# Swap by swap through a minibinder for DNA breaking-rejoining protein

The target, DNA breaking-rejoining protein: MTKWIGAVLGAGLALVAQGAAAQQSEDVSFAPGNYGTMITGMIVGHEYRDYRLGAQAGQELFVDLKVTQTDGFGIAYLNILPPGSDDVAIYVGSMDEDSTETVPLPEDGTYTIRVYLMGNDRDAGASVSYAIDVSIQ

The starting minibinder: RNYVRVMERLARRLAEAGRDKPPDAVMSRFLAQADDIHREQGEVVTPEQRAEYERIMQEALAAR

This is the structural model for those sequences.
Amino acid sequence: MTKWIGAVLGAGLALVAQGAAAQQSEDVSFAPGNYGTMITGMIVGHEYRDYRLGAQAGQELFVDLKVTQTDGFGIAYLNILPPGSDDVAIYVGSMDEDSTETVPLPEDGTYTIRVYLMGNDRDAGASVSYAIDVSIQ
Amino acid sequence: RNYVRVMERLARRLAEAGRDKPPDAVMSRFLAQADDIHREQGEVVTPEQRAEYERIMQEALAAR
């Protein structure tokens, strides 16, 4: 069947995408007069979720991630990516020493909060539901 | 980089999450994740570090 011509052109990209963890991205907005909200979601194994948030240099981002339901250990992390980054982070949750909740934002632009699993929960394909309290101050 | 504080935080989280599991199973999972954290930094856990991480996890299990 010649319908595979489009698949061939994207085969390298499709193979990379098929090997990549599932991801979803959404914009975060606050109700009028508010500077915070609560985000809820669920990830499984190698999945991650991105939450995009606009901010200005000198603001601080408060984040508080809590696991609400899981069939694993329930150890979830988040990273905060600066504007224009798809990987490099200004805050790496898995290397946090002290349960940091407030992160200074050095640039104007759209930041990404990336929620993910690591270690046993990731590798065993655990399901983790979470809530994130997010605010900008 | 202060791995001791990172491992102390992880140990507390695993001790709580694993309350319904045998202590040896929780220890094994903690050490496996310590290996993963070091590997992500291009490093291997040394015998001295492993002994310290085992002590950290034992203390977290005892404190719960």

The structures and binding effects described here, however believable, were computed and not measured.

1. K21R/R29H ranked higher than the starting design, and both swaps were kept. In a binder loop, Arg21 preserved lysine's contact with target Phe73 and added a hydrogen bond to the target's Gly72 backbone. On helix 2, His29 lay against target Phe73 and Asn120, as arginine had. The new bond may have helped, but neither swap was tried alone.

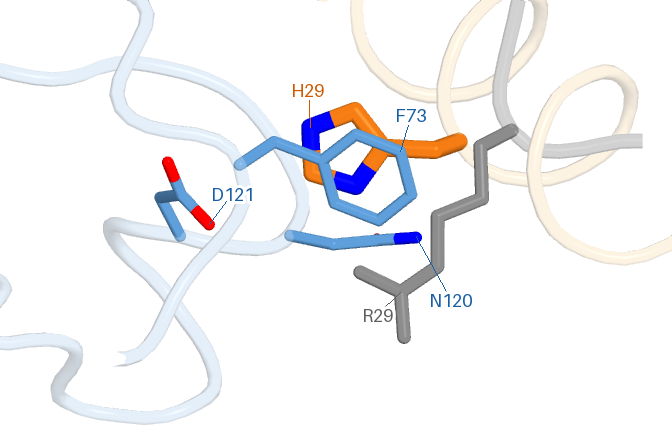
R29H beside target Phe73, Asn120 and Asp121, with the old side chain gray, the new one orange and target residues blue. In every panel, a dashed line is a polar contact in that particular model; the description keeps to bonds found in a majority of the models.

2. L10W/D36I/E40N was predicted to be severely damaging, and no reliable complex emerged. Binder Asp36 had formed a salt bridge with target Arg122 and a hydrogen bond to the Gly119 backbone, while binder Glu40 had bonded to target Ser94. Losing these links could explain the drop, as could forcing tryptophan into helix 1, where Leu10 had only grazed target Ile75 and Tyr77.

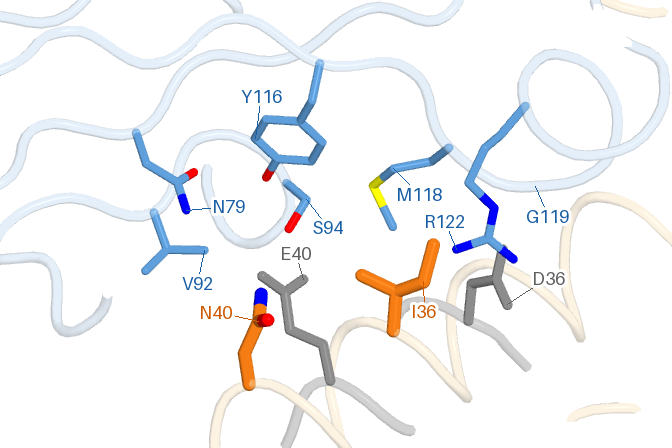
D36I/E40N among target residues including Ser94, Met118, Gly119 and Arg122.

3. A25E was expected to make a stronger binder and became part of the best design so far. Alanine and glutamate at this helix 2 position both just brushed target Phe73, so the local contacts did not explain the gain. Farther along, binder Glu40 picked up a hydrogen bond to target Tyr116.

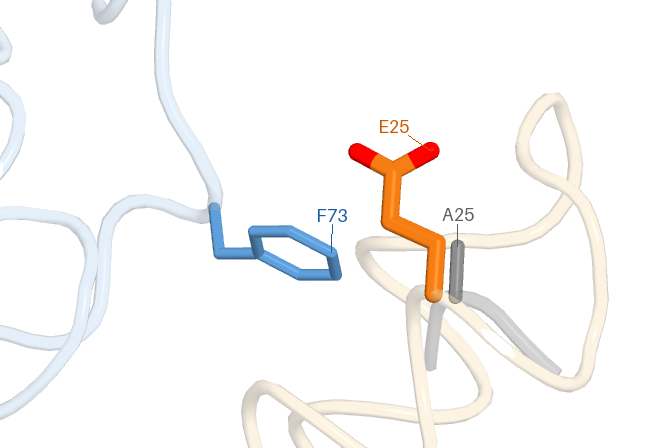
A25E next to target Phe73.

4. V6H/R9T/I37L ranked far lower and could not be placed on the target with confidence. Binder Val6 and Ile37 had rested on target Met95 and Met118, respectively, and binder Arg9 had reached the target's acidic Glu97 and Asp98. Threonine lacks arginine's length and charge, but disturbing either methionine contact may have mattered as much.

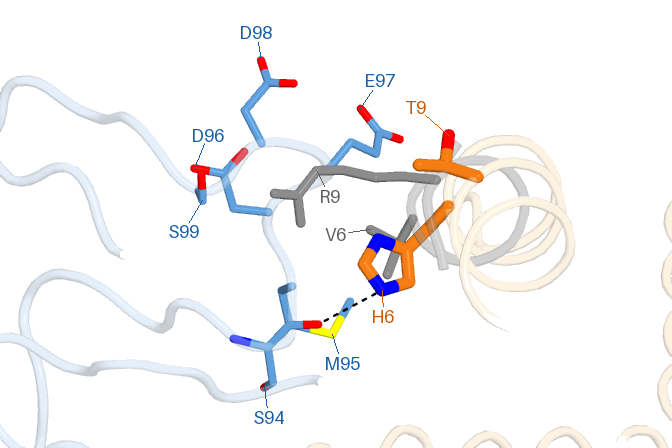
V6H/R9T along the target stretch from Ser94 to Ser99.

5. R39A was predicted to be tolerated, leaving the ranking about level, and was not adopted. Neither side chain at this helix 2 position held a lasting contact with the target, which probably explains why removing a large, charged group mattered so little.

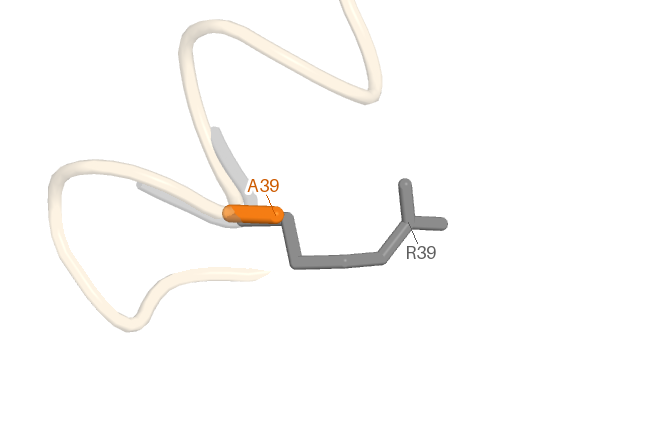
R39A, with no target residue near enough to be drawn.

6. With R13V, the design was expected to be a much weaker binder. Arg13 on helix 1 had lain against target Ile75, and the variant had no dependable binding position. Arginine's long stem can serve as a hydrophobic surface, and short, branched valine probably could not reach far enough to replace it.

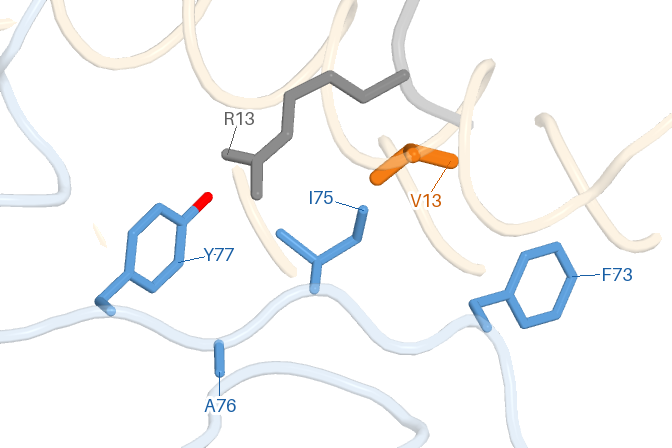
R13V, laid onto the earlier design's pose, near target Phe73, Ile75, Ala76 and Tyr77.

7. L10M/R13I/Q41F ranked lower than the best design so far. Binder Met10 met target Tyr77 more fully than leucine had, and binder Phe41 kept glutamine's contact with target Met95. However, binder Ile13 only skimmed target Ile75, again suggesting that reach matters there. Binder Glu40 also lost its hold on target Ser94, Tyr116 and Met118, so the cause remained uncertain.

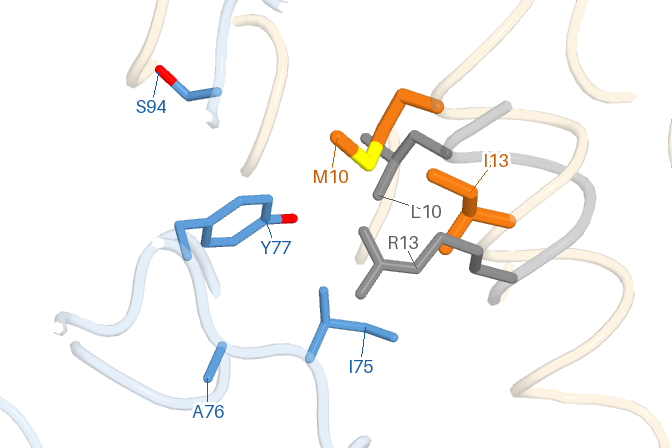
L10M/R13I facing target Ile75, Ala76, Tyr77 and Ser94.

8. The prediction for N2H/A17I/E40I was that it would be damaging. Binder His2 added a hydrogen bond to target Glu97, and binder Ile17 reached target Ile75 as well as Phe73. Binder Ile40, though, gave up glutamate's hydrogen bonds to target Ser94 and Tyr116 and its contact with Met118. Those losses may have outweighed the gains.

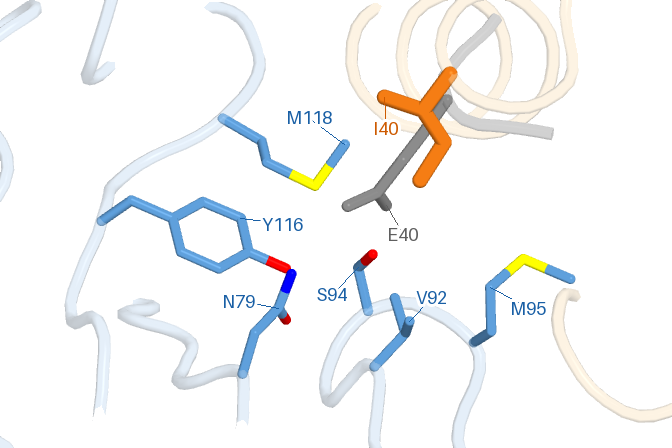
E40I with target residues including Val92, Ser94, Met95, Tyr116 and Met118.

9. L14F was predicted to be advantageous and was retained. Like leucine, Phe14 on helix 1 sat against target Phe73 and Ile75, and its broader aromatic ring plausibly covered this hydrophobic patch better. Binder Glu40 lost its hydrogen bond to target Tyr116, suggesting that this bond was dispensable.

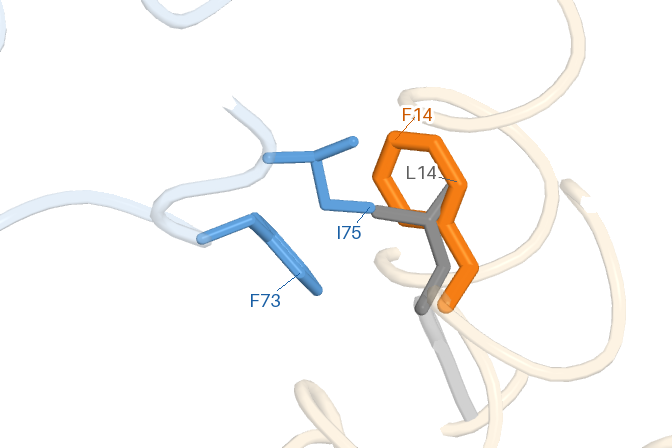
L14F beside target Phe73 and Ile75.

10. Q33D ranked higher and joined the best design so far. On helix 2, aspartate preserved glutamine's hydrogen bond to target Tyr77 and its contact with Met118. Binder Leu10 shifted from target Ile75 to Tyr77, while binder Ala32 and Ile37 gained contacts with target Gly119 and Ser94, respectively. The shorter side chain may have let the helix settle closer.

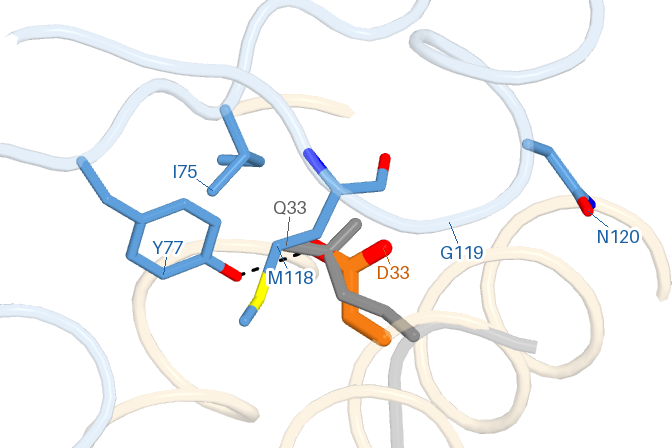
Q33D among target Ile75, Tyr77, Met118, Gly119 and Asn120.

11. A far weaker binder was expected from V6L/E25I, which yielded no trustworthy complex. Binder Val6 had been touching target Met95, and binder Glu25 by now leaned on target Phe73. Leucine may have fitted poorly, or isoleucine may have suited helix 2 less well than glutamate, but the trial could not separate the two.

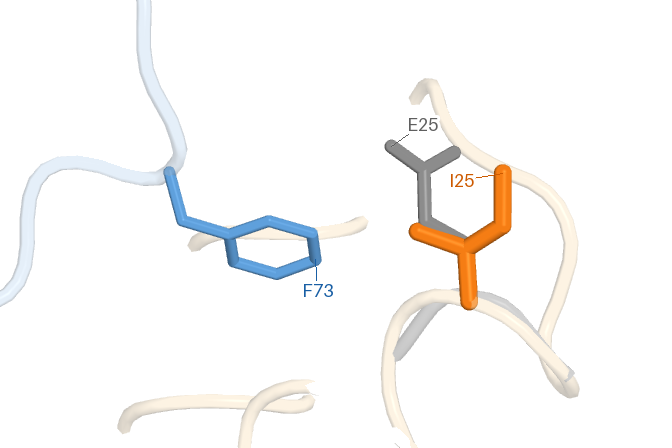
E25I, laid onto the earlier design's pose, near target Phe73.

12. L10F ranked lower. The new ring on helix 1 kept leucine's contact with target Tyr77 and added one with Ser94, so the contacts alone gave no reason for the decline. Crowding is one possibility, consistent with the poor showing of the earlier variant that had tryptophan here.

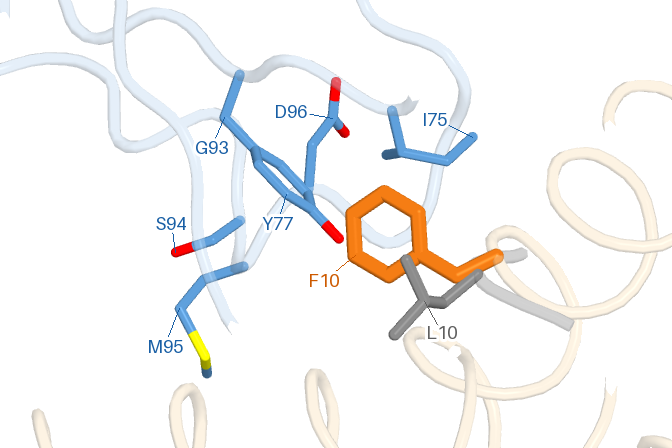
L10F with target Ile75, Tyr77 and Gly93 through Asp96.

13. R9K ranked about the same, so arginine stayed. Both side chains reached from helix 1 to bond with the backbone of target Asp98, and lysine formed a salt bridge with target Asp96, which arginine had simply touched. Either long, positive residue seemed to suit this acidic loop.

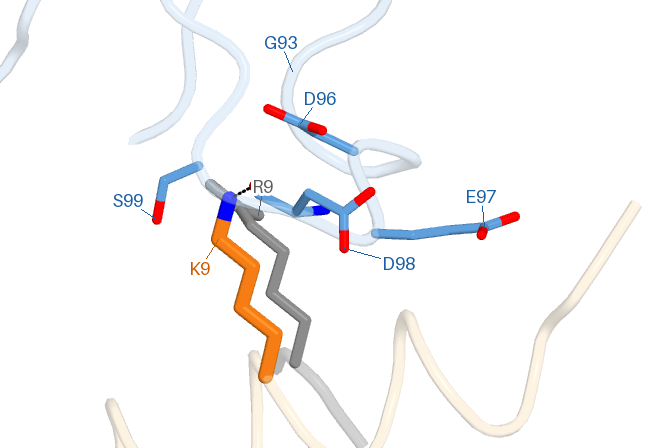
R9K beside target Gly93 and Asp96 through Ser99.

14. V6R was predicted to be damaging. Arginine on helix 1 kept valine's contact with target Met95, bonded to its backbone and formed a salt bridge with target Asp96. Meanwhile, neighboring binder Arg5 lost its salt bridges to target Glu97 and Asp98. The new interactions apparently did not repay the loss of the old ones.

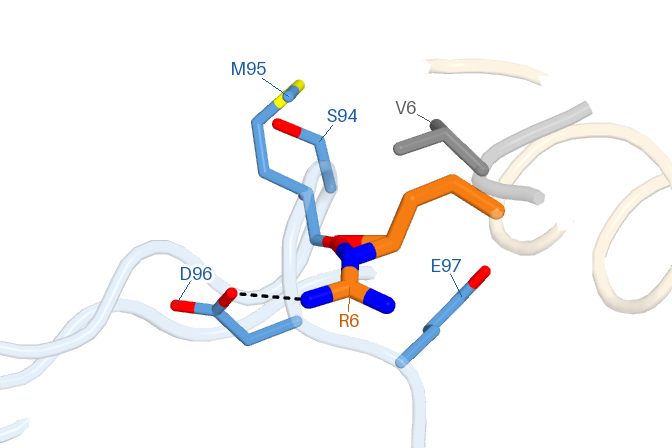
V6R near target Ser94, Met95, Asp96 and Glu97.

15. F14K was expected to give a weaker binder. Lysine still reached target Phe73 and Ile75, but it brought a charge to a hydrophobic patch, probably a poor exchange for an aromatic ring. Binder Leu10 and Asp33 also lost their nonpolar contacts with target Tyr77 and Met118, respectively.

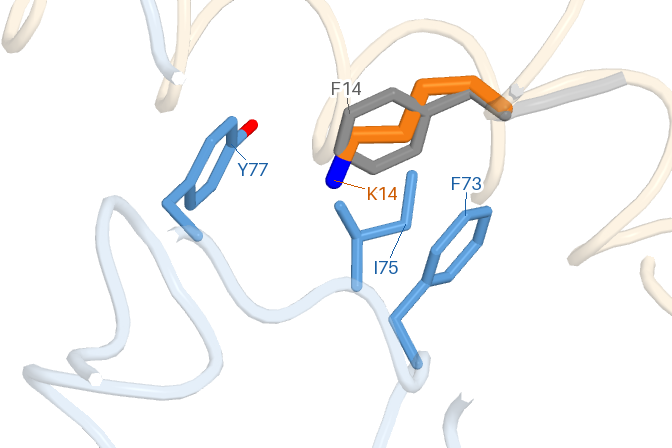
F14K facing target Phe73, Ile75 and Tyr77.

16. A32S/D35R/M57N ranked higher, and all three swaps were kept. On helix 2, Ser32 retained alanine's contact with target Gly119 and added hydrogen bonds to the backbone and side chain of target Asn120. Binder Arg35 formed a salt bridge with target Asp123, where aspartate had found no stable partner. Position 57 on helix 3 had no lasting target contact before or after. The new polar links were the likeliest explanation, though no swap was isolated.

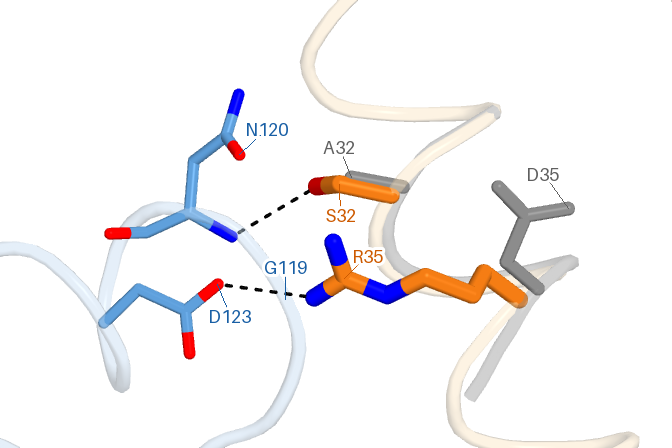
A32S/D35R with target Gly119, Asn120 and Asp123.

17. R9Y was predicted to be tolerated, with no clear gain, and was left out. Like arginine, tyrosine lay along target Asp96, Glu97 and Asp98 and bonded to the Asp98 backbone. It also touched target Ser99 and bonded to its backbone, perhaps offsetting the lost positive charge.

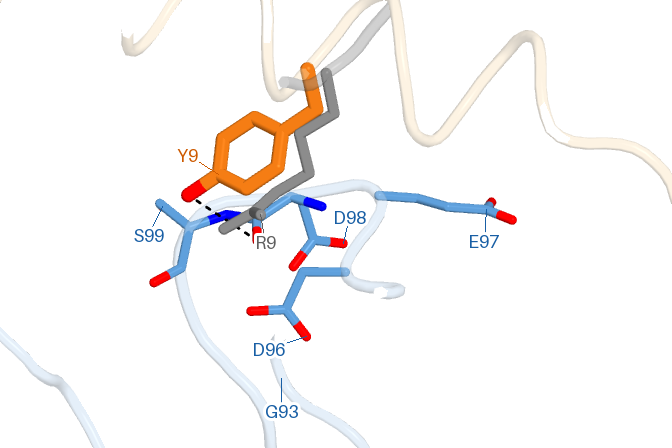
R9Y alongside target Gly93 and Asp96 through Ser99.

The best design overall came from trial 16. It carried L14F/K21R/A25E/R29H/A32S/Q33D/D35R/M57N, ranked far higher than the start and had a confidently predicted interface.

Its sequence: RNYVRVMERLARRFAEAGRDRPPDEVMSHFLSDARDIHREQGEVVTPEQRAEYERINQEALAAR

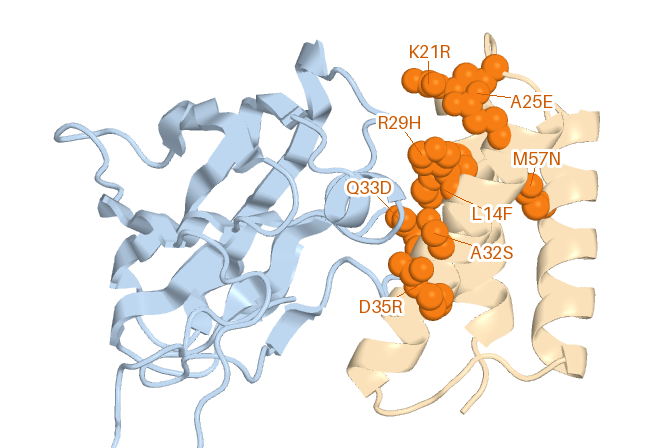
The final complex, with the target pale blue, the binder pale orange and the side chains that differ from the start as orange spheres.

The predictions favor a binder that covers the target's hydrophobic Phe73 and Ile75. That calls for phenylalanine over leucine or lysine at binder position 14 and a long arginine at 13, with binder Ala17, Arg21, Val26 and His29 around target Phe73. Glutamate is favored at 25, for unclear reasons. Earlier on helix 1, compact Val6 suits target Met95 and Leu10 suits target Tyr77, while position 9 accepts arginine, lysine or tyrosine against the acidic loop.

On helix 2, the predictions favor matched polar groups: Asp33 for target Tyr77 and, on evidence from combined swaps, Ser32 for target Asn120, Arg35 for target Asp123 and Asp36 for target Arg122. Binder Ile37 and Glu40 help cover target Met118.

They argue against a short side chain at binder position 13, lysine at 14, aromatic bulk at 10 and arginine at 6, and more tentatively against removing the acids at 36 and 40. Extra contacts alone are a poor guide, since several variants that added them ranked lower.